# An antibody Fv against a fungal BolA-like protein

The starting design was an antibody Fv that sat across a helix, strands and neighbouring loops of a fungal BolA-like protein. All structures and binding effects described here were computed, not measured.

Target: MFRTALRPPGRRWLSVAMDSYEQKIFDKLQAQFEPTKLEVKDVSGGCGSMFAILVESNKFKGIPMIKQHRLVNEVLKDDIAQWHGIQLRTKAA

Starting design: VH: QVQLVQSGAEVKKPGASVKVSCKASGYTSTDSFIHWVRQAPGQGLEWMGRIHLNIDVTKYAPRLQDRVTMTRDTSTSTVYMELSSLRSEDTAVYYCARDDFSLGGPLVYWGQGTTVTVSS VL: DVVMTQSPLSLPVTLGQPASISCKSSQSLLGRGDKNALNWFQQRPGQSPRRLIYEASNRDSGVPDRFSGSGSGTDFTLKISRVEAEDVGVYYCMQSYQILLTFGQGTRLEIK

The predicted pose of the binder on its target:
């Protein structure tokens, strides 16, 4: 399976494109939760990063929000250990 | 309004352990880190480590990692810092502090401090 | 570890006069989005520290506008344009570039 022909910019675009680390986090969540909606953005200016993350997935159906957060936090546990924080929103699709 | 309320002063002998609590009130977010920072008398601030409120993720200052343990009780919004094998140089005020990423990140809210005195 | 070095360590100031505190880091604190992970704290006698400035130059809510932060990379400055009696205390810079937070030694501001 090949990706859509996305061309990364030669320089990072502040408001439109994810950087390579944001893309790594995005890909991890995509693989784990097969979301219907996924947003990953570093909102703290980068170093020791604080991430805003939205995950909407059918895999969250019938699961309380606290449990949905736990599932995401466990997937990202090693990443969160290196972050200043996370703003997490989850939703059943 | 967010408040961090710490347990009361402690007097310990060398070789003992101390466990200080920090309870968050007025706000129930579990998605941020609580840090511990200490200050020996007349000295500056020393970061000891942090603990995540929601998952078991911790980071300790390398100088203290063999003696410090941080734990949490999410049902009471309380974190604990335990320092073992106490020495006289561990005499300090111990602060907890909380991040708020809507307000620019680290160490926005501070507890009142807990004085720990280690003396023979 | 990122070493934070403040100067001066003792700063006697006449009421109404300006004060300036320097903070230097052993490595650049400039992060993504050109934001510096440098914070300033005030500790009044007998009180917990209070954050004044984040990201080198942003004042926290309720901090008087006589306080300003500047600098980038490794060199940072906190300025008080007109020192008031309530400004007595110790001022600390702190880097938050790394998860391992480190503070400067502190600058004791006193009214002479």
């Amino acid at each position: 399976m090949f990706r859509t022909a996305l061309r990364p910019p030669g320089r990072r675009w502040l408001s439109v494109a994810m950087d390579s680390y944001e893309q790594k986090i995005f890909d991890k969540l995509q693989a784990q939760f097969e979301p219907t909606k996924l947003e990953v953005k570093d909102v703290s200016g980068g170093c020791g990063s604080m991430f805003a993350i939205l995950v909407e997935s059918n895999k969250f159906k019938g699961i309380p929000m606290i449990k949905q957060h736990r599932l995401v936090n466990e997937v990202l546990k090693d990443d969160i250990a290196q972050w200043h924080g996370i703003q997490l929103r989850t939703k059943a699709a | 309004q967010v408040q961090l309320v710490q347990s009361g002063a402690e007097v310990k002998k060398p070789g003992a352990s101390v466990k200080v609590s920090c309870k968050a009130s007025g706000y129930t977010s579990t998605d941020s880190f609580i840090h511990w920072v200490r200050q020996a008398p007349g000295q500056g601030l020393e970061w000891m480590g942090r603990i995540h409120l929601n998952i078991d993720v911790t980071k300790y200052a390398p100088r203290l990692q063999d003696r410090v343990t941080m734990t949490r009780d999410t049902s009471t919004s309380t974190v604990y810092m335990e320092l073992s094998s106490l020495r006289s140089e561990d005499t300090a005020v111990y602060y907890c502090a909380r991040d708020d990423f809507s307000l620019g990140g680290p160490l926005v809210y501070w507890g009142q401090g807990t004085t720990v005195t280690v003396s023979s | 570890d990122v070493v934070m070095t403040q100067s001066p360590l003792s700063l006697p100031v006449t009421l109404g006069q300006p004060a300036s505190i320097s903070c230097k880091s052993s490595q650049s604190l400039l992060g993504r989005g050109d934001k510096n992970a440098l914070n300033w704290f005030q500790q009044r006698p007998g009180q917990s520290p209070r954050r004044l400035i984040y990201e080198a130059s942003n004042r926290d809510s309720g901090v008087p506008d006589r306080f300003s932060g500047s600098g980038s990379g490794t060199d940072f400055t906190l300025k008080i344009s007109r020192v008031e009696a309530e400004d007595v205390g110790v001022y600390y810079c702190m880097q938050s570039y790394q998860i391992l937070l480190t503070f400067g030694q502190g600058t004791r501001l006193e009214i002479k």

Numbering is sequential along each chain. Binder residues are marked VH or VL; all others are the target's.

VH Ile55 and VH Val57 lay along the helical stretch from Asn73 to Ala81, and VH Arg50 hydrogen-bonded to the backbone at its end. VH Phe33 and VH Phe101 packed against His84 and Gly85, while VL Ser96 made a backbone hydrogen bond to His84. VL also covered the glycine-rich loop around Gly45, and VL Arg32 formed salt bridges with Asp19 and Asp42.

## VH phenylalanine 33 to valine, VL tyrosine 97 to glutamate

VH Phe33 rested on Ile80, His84 and Gly85, and VL Tyr97 on Cys47. With both swapped, predicted binding was weaker than that of the starting design. No reliable pose emerged. Lost aromatic surface was a plausible cause, though neither swap could be singled out.

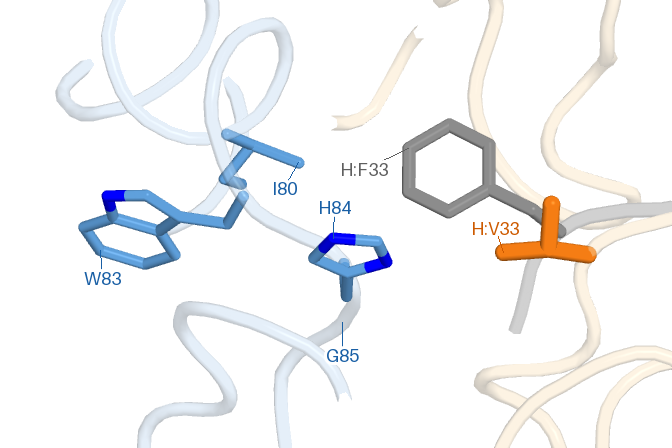
VH phenylalanine 33 to valine near Ile80, Trp83, His84 and Gly85, with the old side chain gray, the new orange and target residues blue. In every panel, a dashed line is a polar contact in that particular model; a bond that most other predictions lack is treated as absent in the text.

## VH isoleucine 55 to valine, VL lysine 35 to arginine

VH Ile55 touched Asn73, Lys77 and Ile80, and VL Lys35 touched Gly45. The mutant was predicted to engage the target about as tightly as the starting design, which remained the current lead. The valine met Asn73 and Glu74, and the arginine stayed on Gly45. Conserving branching and charge probably made these swaps tolerable.

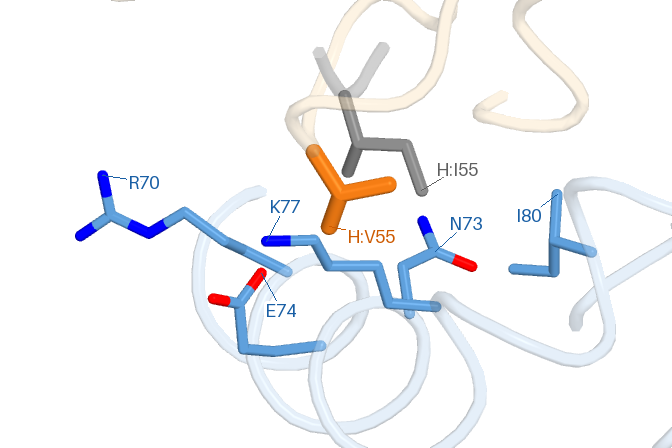
VH isoleucine 55 to valine beside Asn73, Glu74, Lys77 and Ile80.

## VH asparagine 54 to proline, VL glycine 31 to phenylalanine

VH Asn54 grazed Asn73, and VL Gly31 grazed Gly45. The mutant's modelled interface bound worse, and its placement was uncertain. Introducing proline and removing glycine both restrict a backbone, so either swap may have distorted its loop.

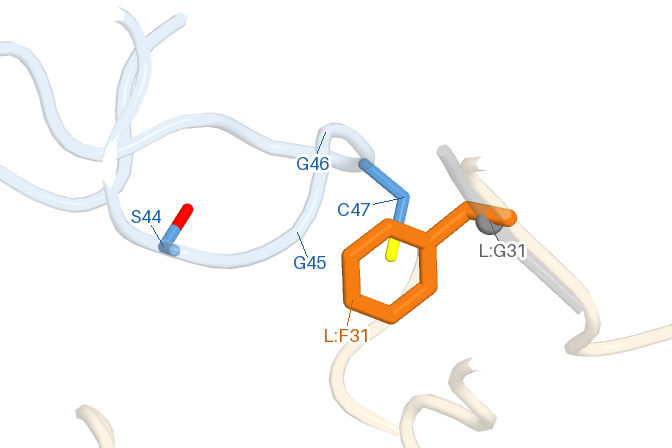
VL glycine 31 to phenylalanine, overlaid on the earlier pose near Ser44 through Cys47.

## VH arginine 50 to tyrosine

VH Arg50 hydrogen-bonded to the backbone of Ala81 and Trp83. Computed binding with tyrosine was weaker than the current lead's, with no dependable pose. A single hydroxyl probably could not replace arginine's several hydrogen-bond donors.

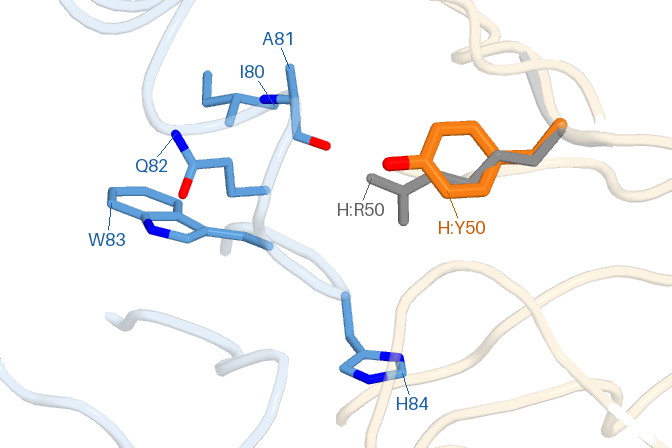
VH arginine 50 to tyrosine, overlaid on the earlier pose near Ala81 and Trp83.

## VH serine 29 to phenylalanine, VL glycine 33 to aspartate

Neither original residue touched the target consistently. The binder bearing both swaps was predicted to engage more tightly and became the current lead. Its pose shifted: VH Phe29 settled against Met65 and His69, VL Asp33 brushed Val43 through Gly45, and VH Asp31 gained hydrogen bonds to His69 and Asn73. This reseating may have supplied the benefit, which could not be assigned to either swap alone.

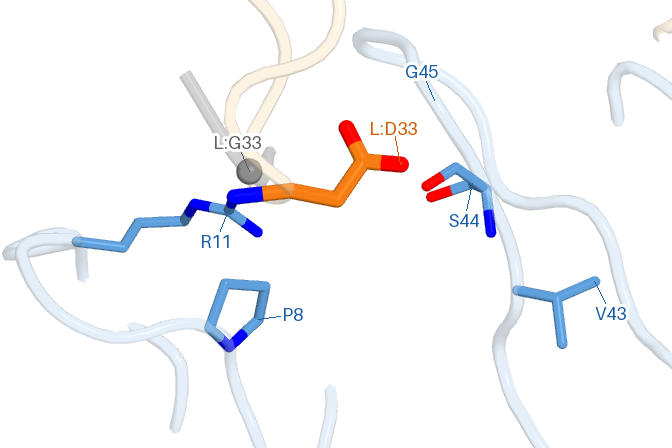
VL glycine 33 to aspartate near Val43, Ser44 and Gly45.

## VH isoleucine 55 to methionine

VH Ile55 now lay against Asn73, Glu74, Lys77 and Ile80. With methionine, the modelled interface bound far worse and could not be placed reliably. Since valine had been tolerated, this helix surface seemed to suit a compact, branched side chain over a long, flexible one.

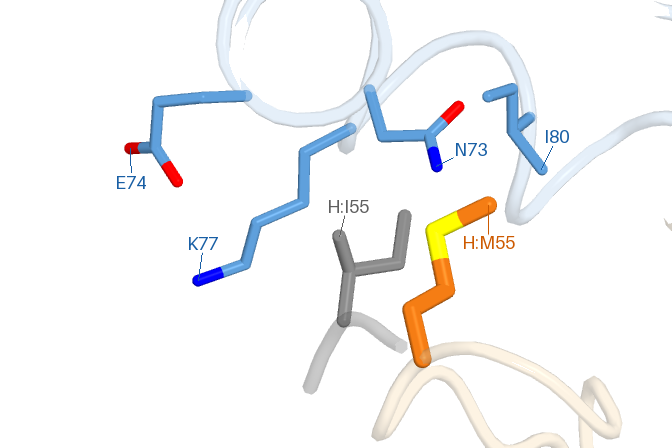
VH isoleucine 55 to methionine beside Asn73, Glu74, Lys77 and Ile80.

## VH phenylalanine 29 to isoleucine

VH Phe29 contacted Met65 and His69. The mutant's predicted binding was on par with that of the current lead, which was retained. Isoleucine made no lasting contact. VH Asp31 traded its bonds to His69 and Asn73 for one to the Leu88 backbone, while VH Thr30 bonded to His69, perhaps compensating.

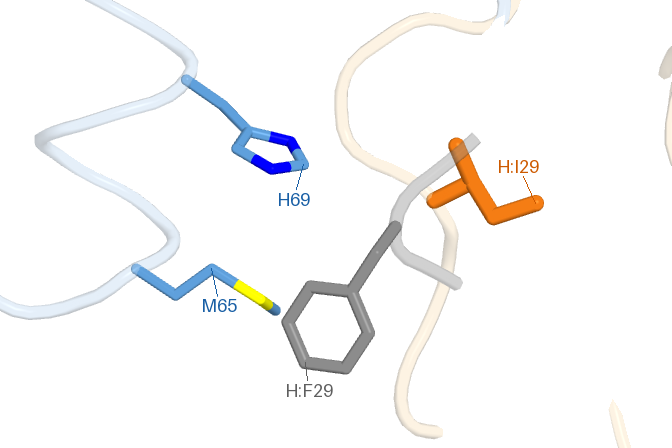
VH phenylalanine 29 to isoleucine near Met65 and His69.

## VH phenylalanine 33 to asparagine

In the current lead, VH Phe33 pressed against Ile80. The asparagine mutant was expected to engage far less tightly, and its pose was unresolved. A small polar amide was probably a poor partner for this hydrophobic surface.

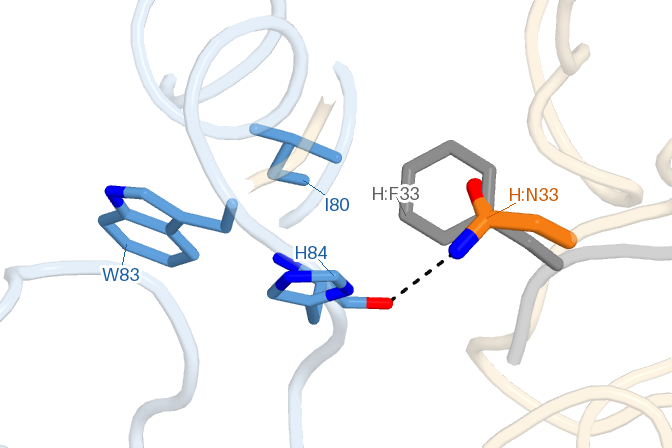
VH phenylalanine 33 to asparagine near Ile80, Trp83 and His84.

## VH arginine 50 to serine

VH Arg50 still held the backbone of Ala81 and Trp83. With serine, the computed interface bound far worse and had no trustworthy pose. Serine was presumably too short; together with the tyrosine result, this suggested a need for both reach and multiple donors.

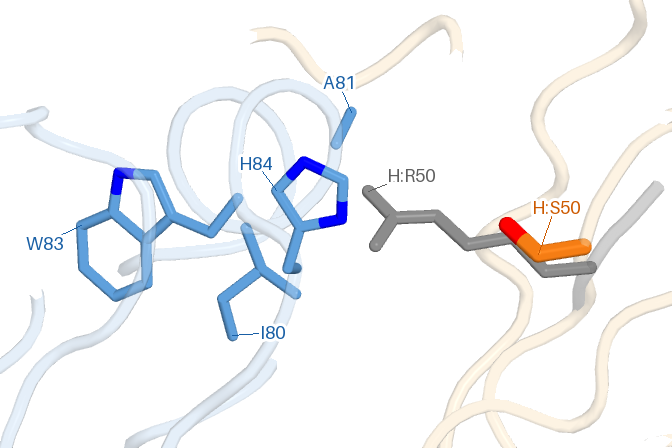
VH arginine 50 to serine near Ala81 and Trp83.

## VH phenylalanine 33 to leucine

This swap replaced the ring lying on Ile80 with an aliphatic side chain. Predicted binding was far weaker than the current lead's, and the model settled on no clear pose. Hydrophobicity alone seemed insufficient: valine, asparagine and leucine all lacked phenylalanine's broad, flat face.

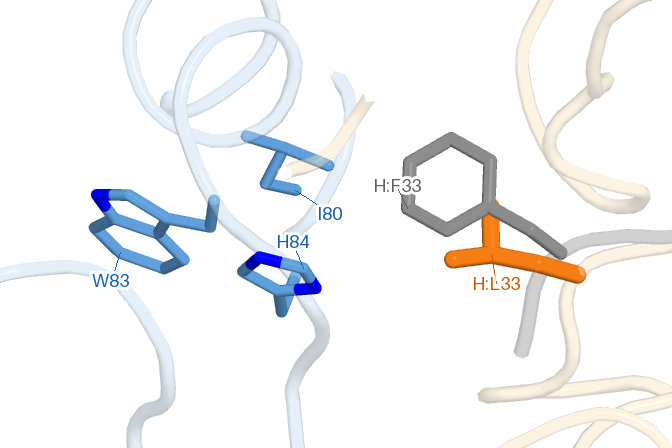
VH phenylalanine 33 to leucine near Ile80, Trp83 and His84.

## VH histidine 52 to phenylalanine

VH His52 only skimmed Asn73 and Ile80. The mutant was predicted to engage far more tightly and became the current lead. VH Phe52 packed against Asn73, Ile80 and Ile86, VH Asn54 gained a hydrogen bond to Asn73, and VH Phe101 reached Ile86. Packing of VH Asp31 on Leu88 and VL Tyr97 on Gly46 was lost. The larger, nonpolar ring likely complemented the two isoleucines better than a polar imidazole had.

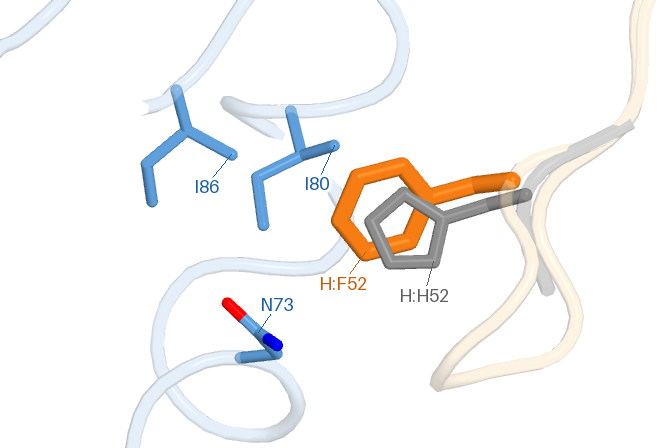
VH histidine 52 to phenylalanine beside Asn73, Ile80 and Ile86.

## VL arginine 32 to proline, VL lysine 35 to leucine

VL Arg32 formed a salt bridge with Asp42, while VL Lys35 no longer had a stable partner. The modelled interface bound about the same, and neither swap was kept. Both new residues merely brushed Gly46, suggesting that the salt bridge added little, as is common where water competes for charges.

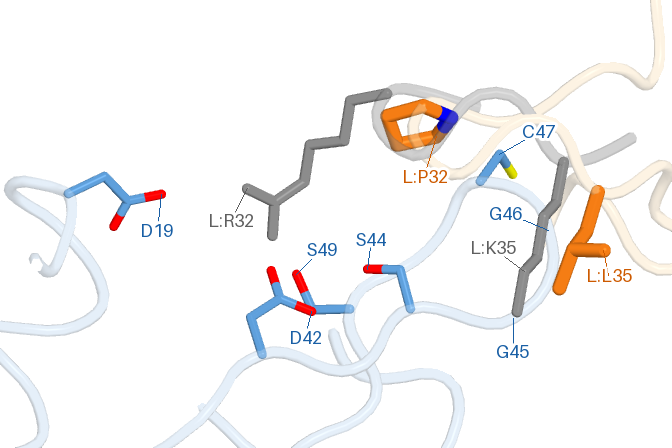
VL arginine 32 to proline and VL lysine 35 to leucine near Asp42, Gly45 and Gly46.

## VL lysine 35 to glutamine

VL Lys35, lacking a persistent contact, was next swapped alone. Computed binding was on par with the current lead's, and lysine stayed. Glutamine found no partner either, so the charge here appeared unimportant.

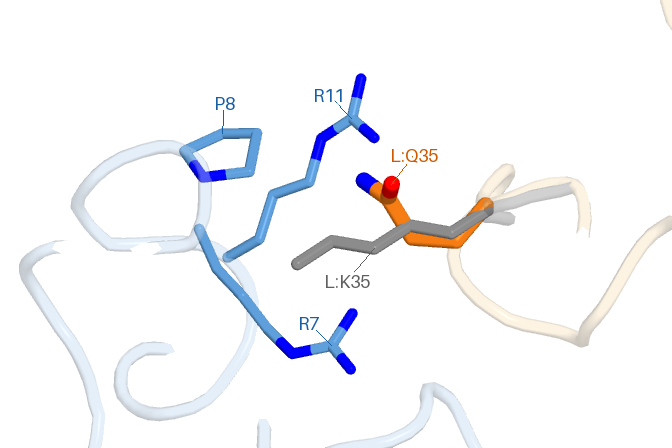
VL lysine 35 to glutamine near Arg7, Pro8 and Arg11, with the earlier binder overlaid on the new pose.

## VH aspartate 31 to phenylalanine, VL lysine 35 to arginine

VH Asp31 hydrogen-bonded to His69 and Asn73, whereas VL Lys35 remained unengaged. The mutant was predicted to hold the target far less tightly. The phenylalanine only grazed Ile86 and the arginine Val43, while VH Phe101 lost its packing on Ala52 and Ile86. Given the tolerance of VL position 35, replacing the hydrogen-bonding aspartate with a bulky ring was the likelier cause, although that swap was never isolated.

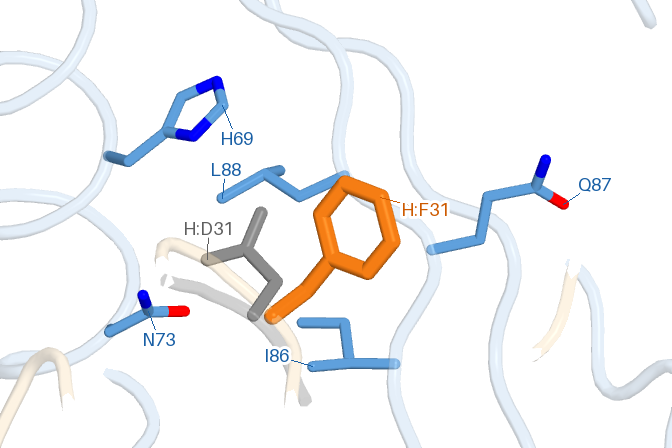
VH aspartate 31 to phenylalanine near His69, Asn73 and Ile86.

## VL aspartate 33 to leucine

VL Asp33 leaned on Ser44. With leucine, the modelled interface bound much as before, and aspartate was retained. Leucine lightly touched Val43 and Ser44, implying that this loop had no particular need for a carboxylate partner.

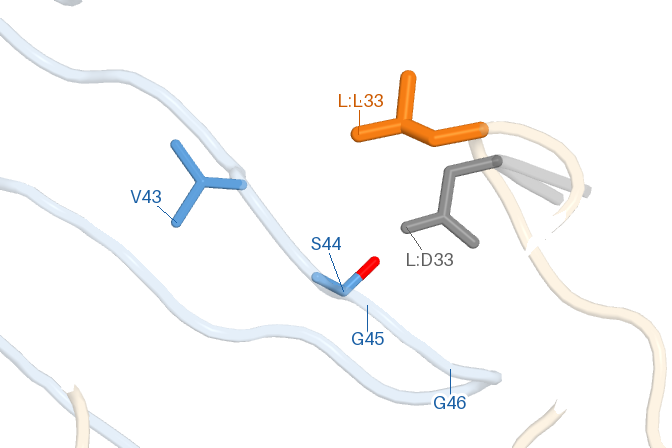
VL aspartate 33 to leucine near Val43 and Ser44.

## VH leucine 53 to glutamate, VL isoleucine 99 to leucine

VH Leu53 made no regular contact, and VL Ile99 rested on His84. Predicted binding was stronger than the current lead's, and both swaps were kept. VL Leu99 reached Gln82 as well as His84, while VH Glu53 stayed unengaged. Leucine's different branching may have improved the fit, but the contacts did not reveal whether glutamate contributed.

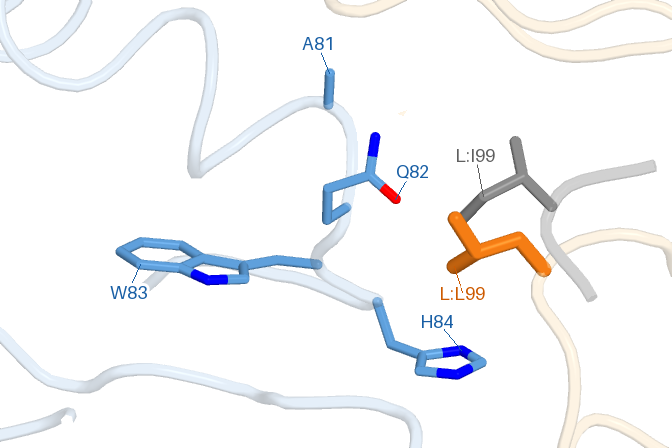
VL isoleucine 99 to leucine near Ala81, Gln82, Trp83 and His84.

## The resulting design

This last mutant was the best overall, with far better predicted binding than the start and a confidently modelled interface. It carried VH Phe29, VH Phe52, VH Glu53, VL Asp33 and VL Leu99.

Final design: VH: QVQLVQSGAEVKKPGASVKVSCKASGYTFTDSFIHWVRQAPGQGLEWMGRIFENIDVTKYAPRLQDRVTMTRDTSTSTVYMELSSLRSEDTAVYYCARDDFSLGGPLVYWGQGTTVTVSS VL: DVVMTQSPLSLPVTLGQPASISCKSSQSLLGRDDKNALNWFQQRPGQSPRRLIYEASNRDSGVPDRFSGSGSGTDFTLKISRVEAEDVGVYYCMQSYQLLLTFGQGTRLEIK

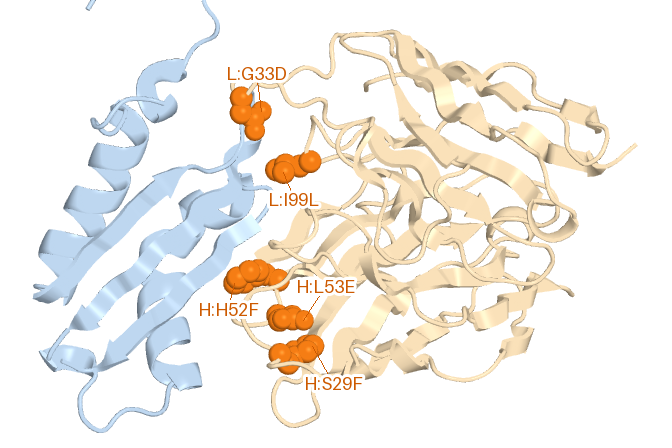
The final complex, with the target pale blue, the binder pale orange and side chains differing from the start as orange spheres.

## What the target wanted from a binder

The predictions favored aromatic rings over the Ile80 and Ile86 patch: phenylalanine at VH 33 and VH 52, alongside VH Phe101, which spread across the strands but was never varied. Around them, they favored arginine at VH 50 for the Ala81 and Trp83 backbone, a compact branched residue at VH 55, and probably aspartate at VH 31 for His69 and Asn73. VH Phe29 with VL Asp33, and VH Glu53 with VL Leu99, were favored as pairs.

VH 29 and VL 32, 33 and 35 tolerated other side chains. The predictions argued against removing the ring at VH 33, replacing VH Arg50 or lengthening VH 55 and, less certainly, against bulk at VH 31 or combining proline at VH 54 with phenylalanine at VL 31.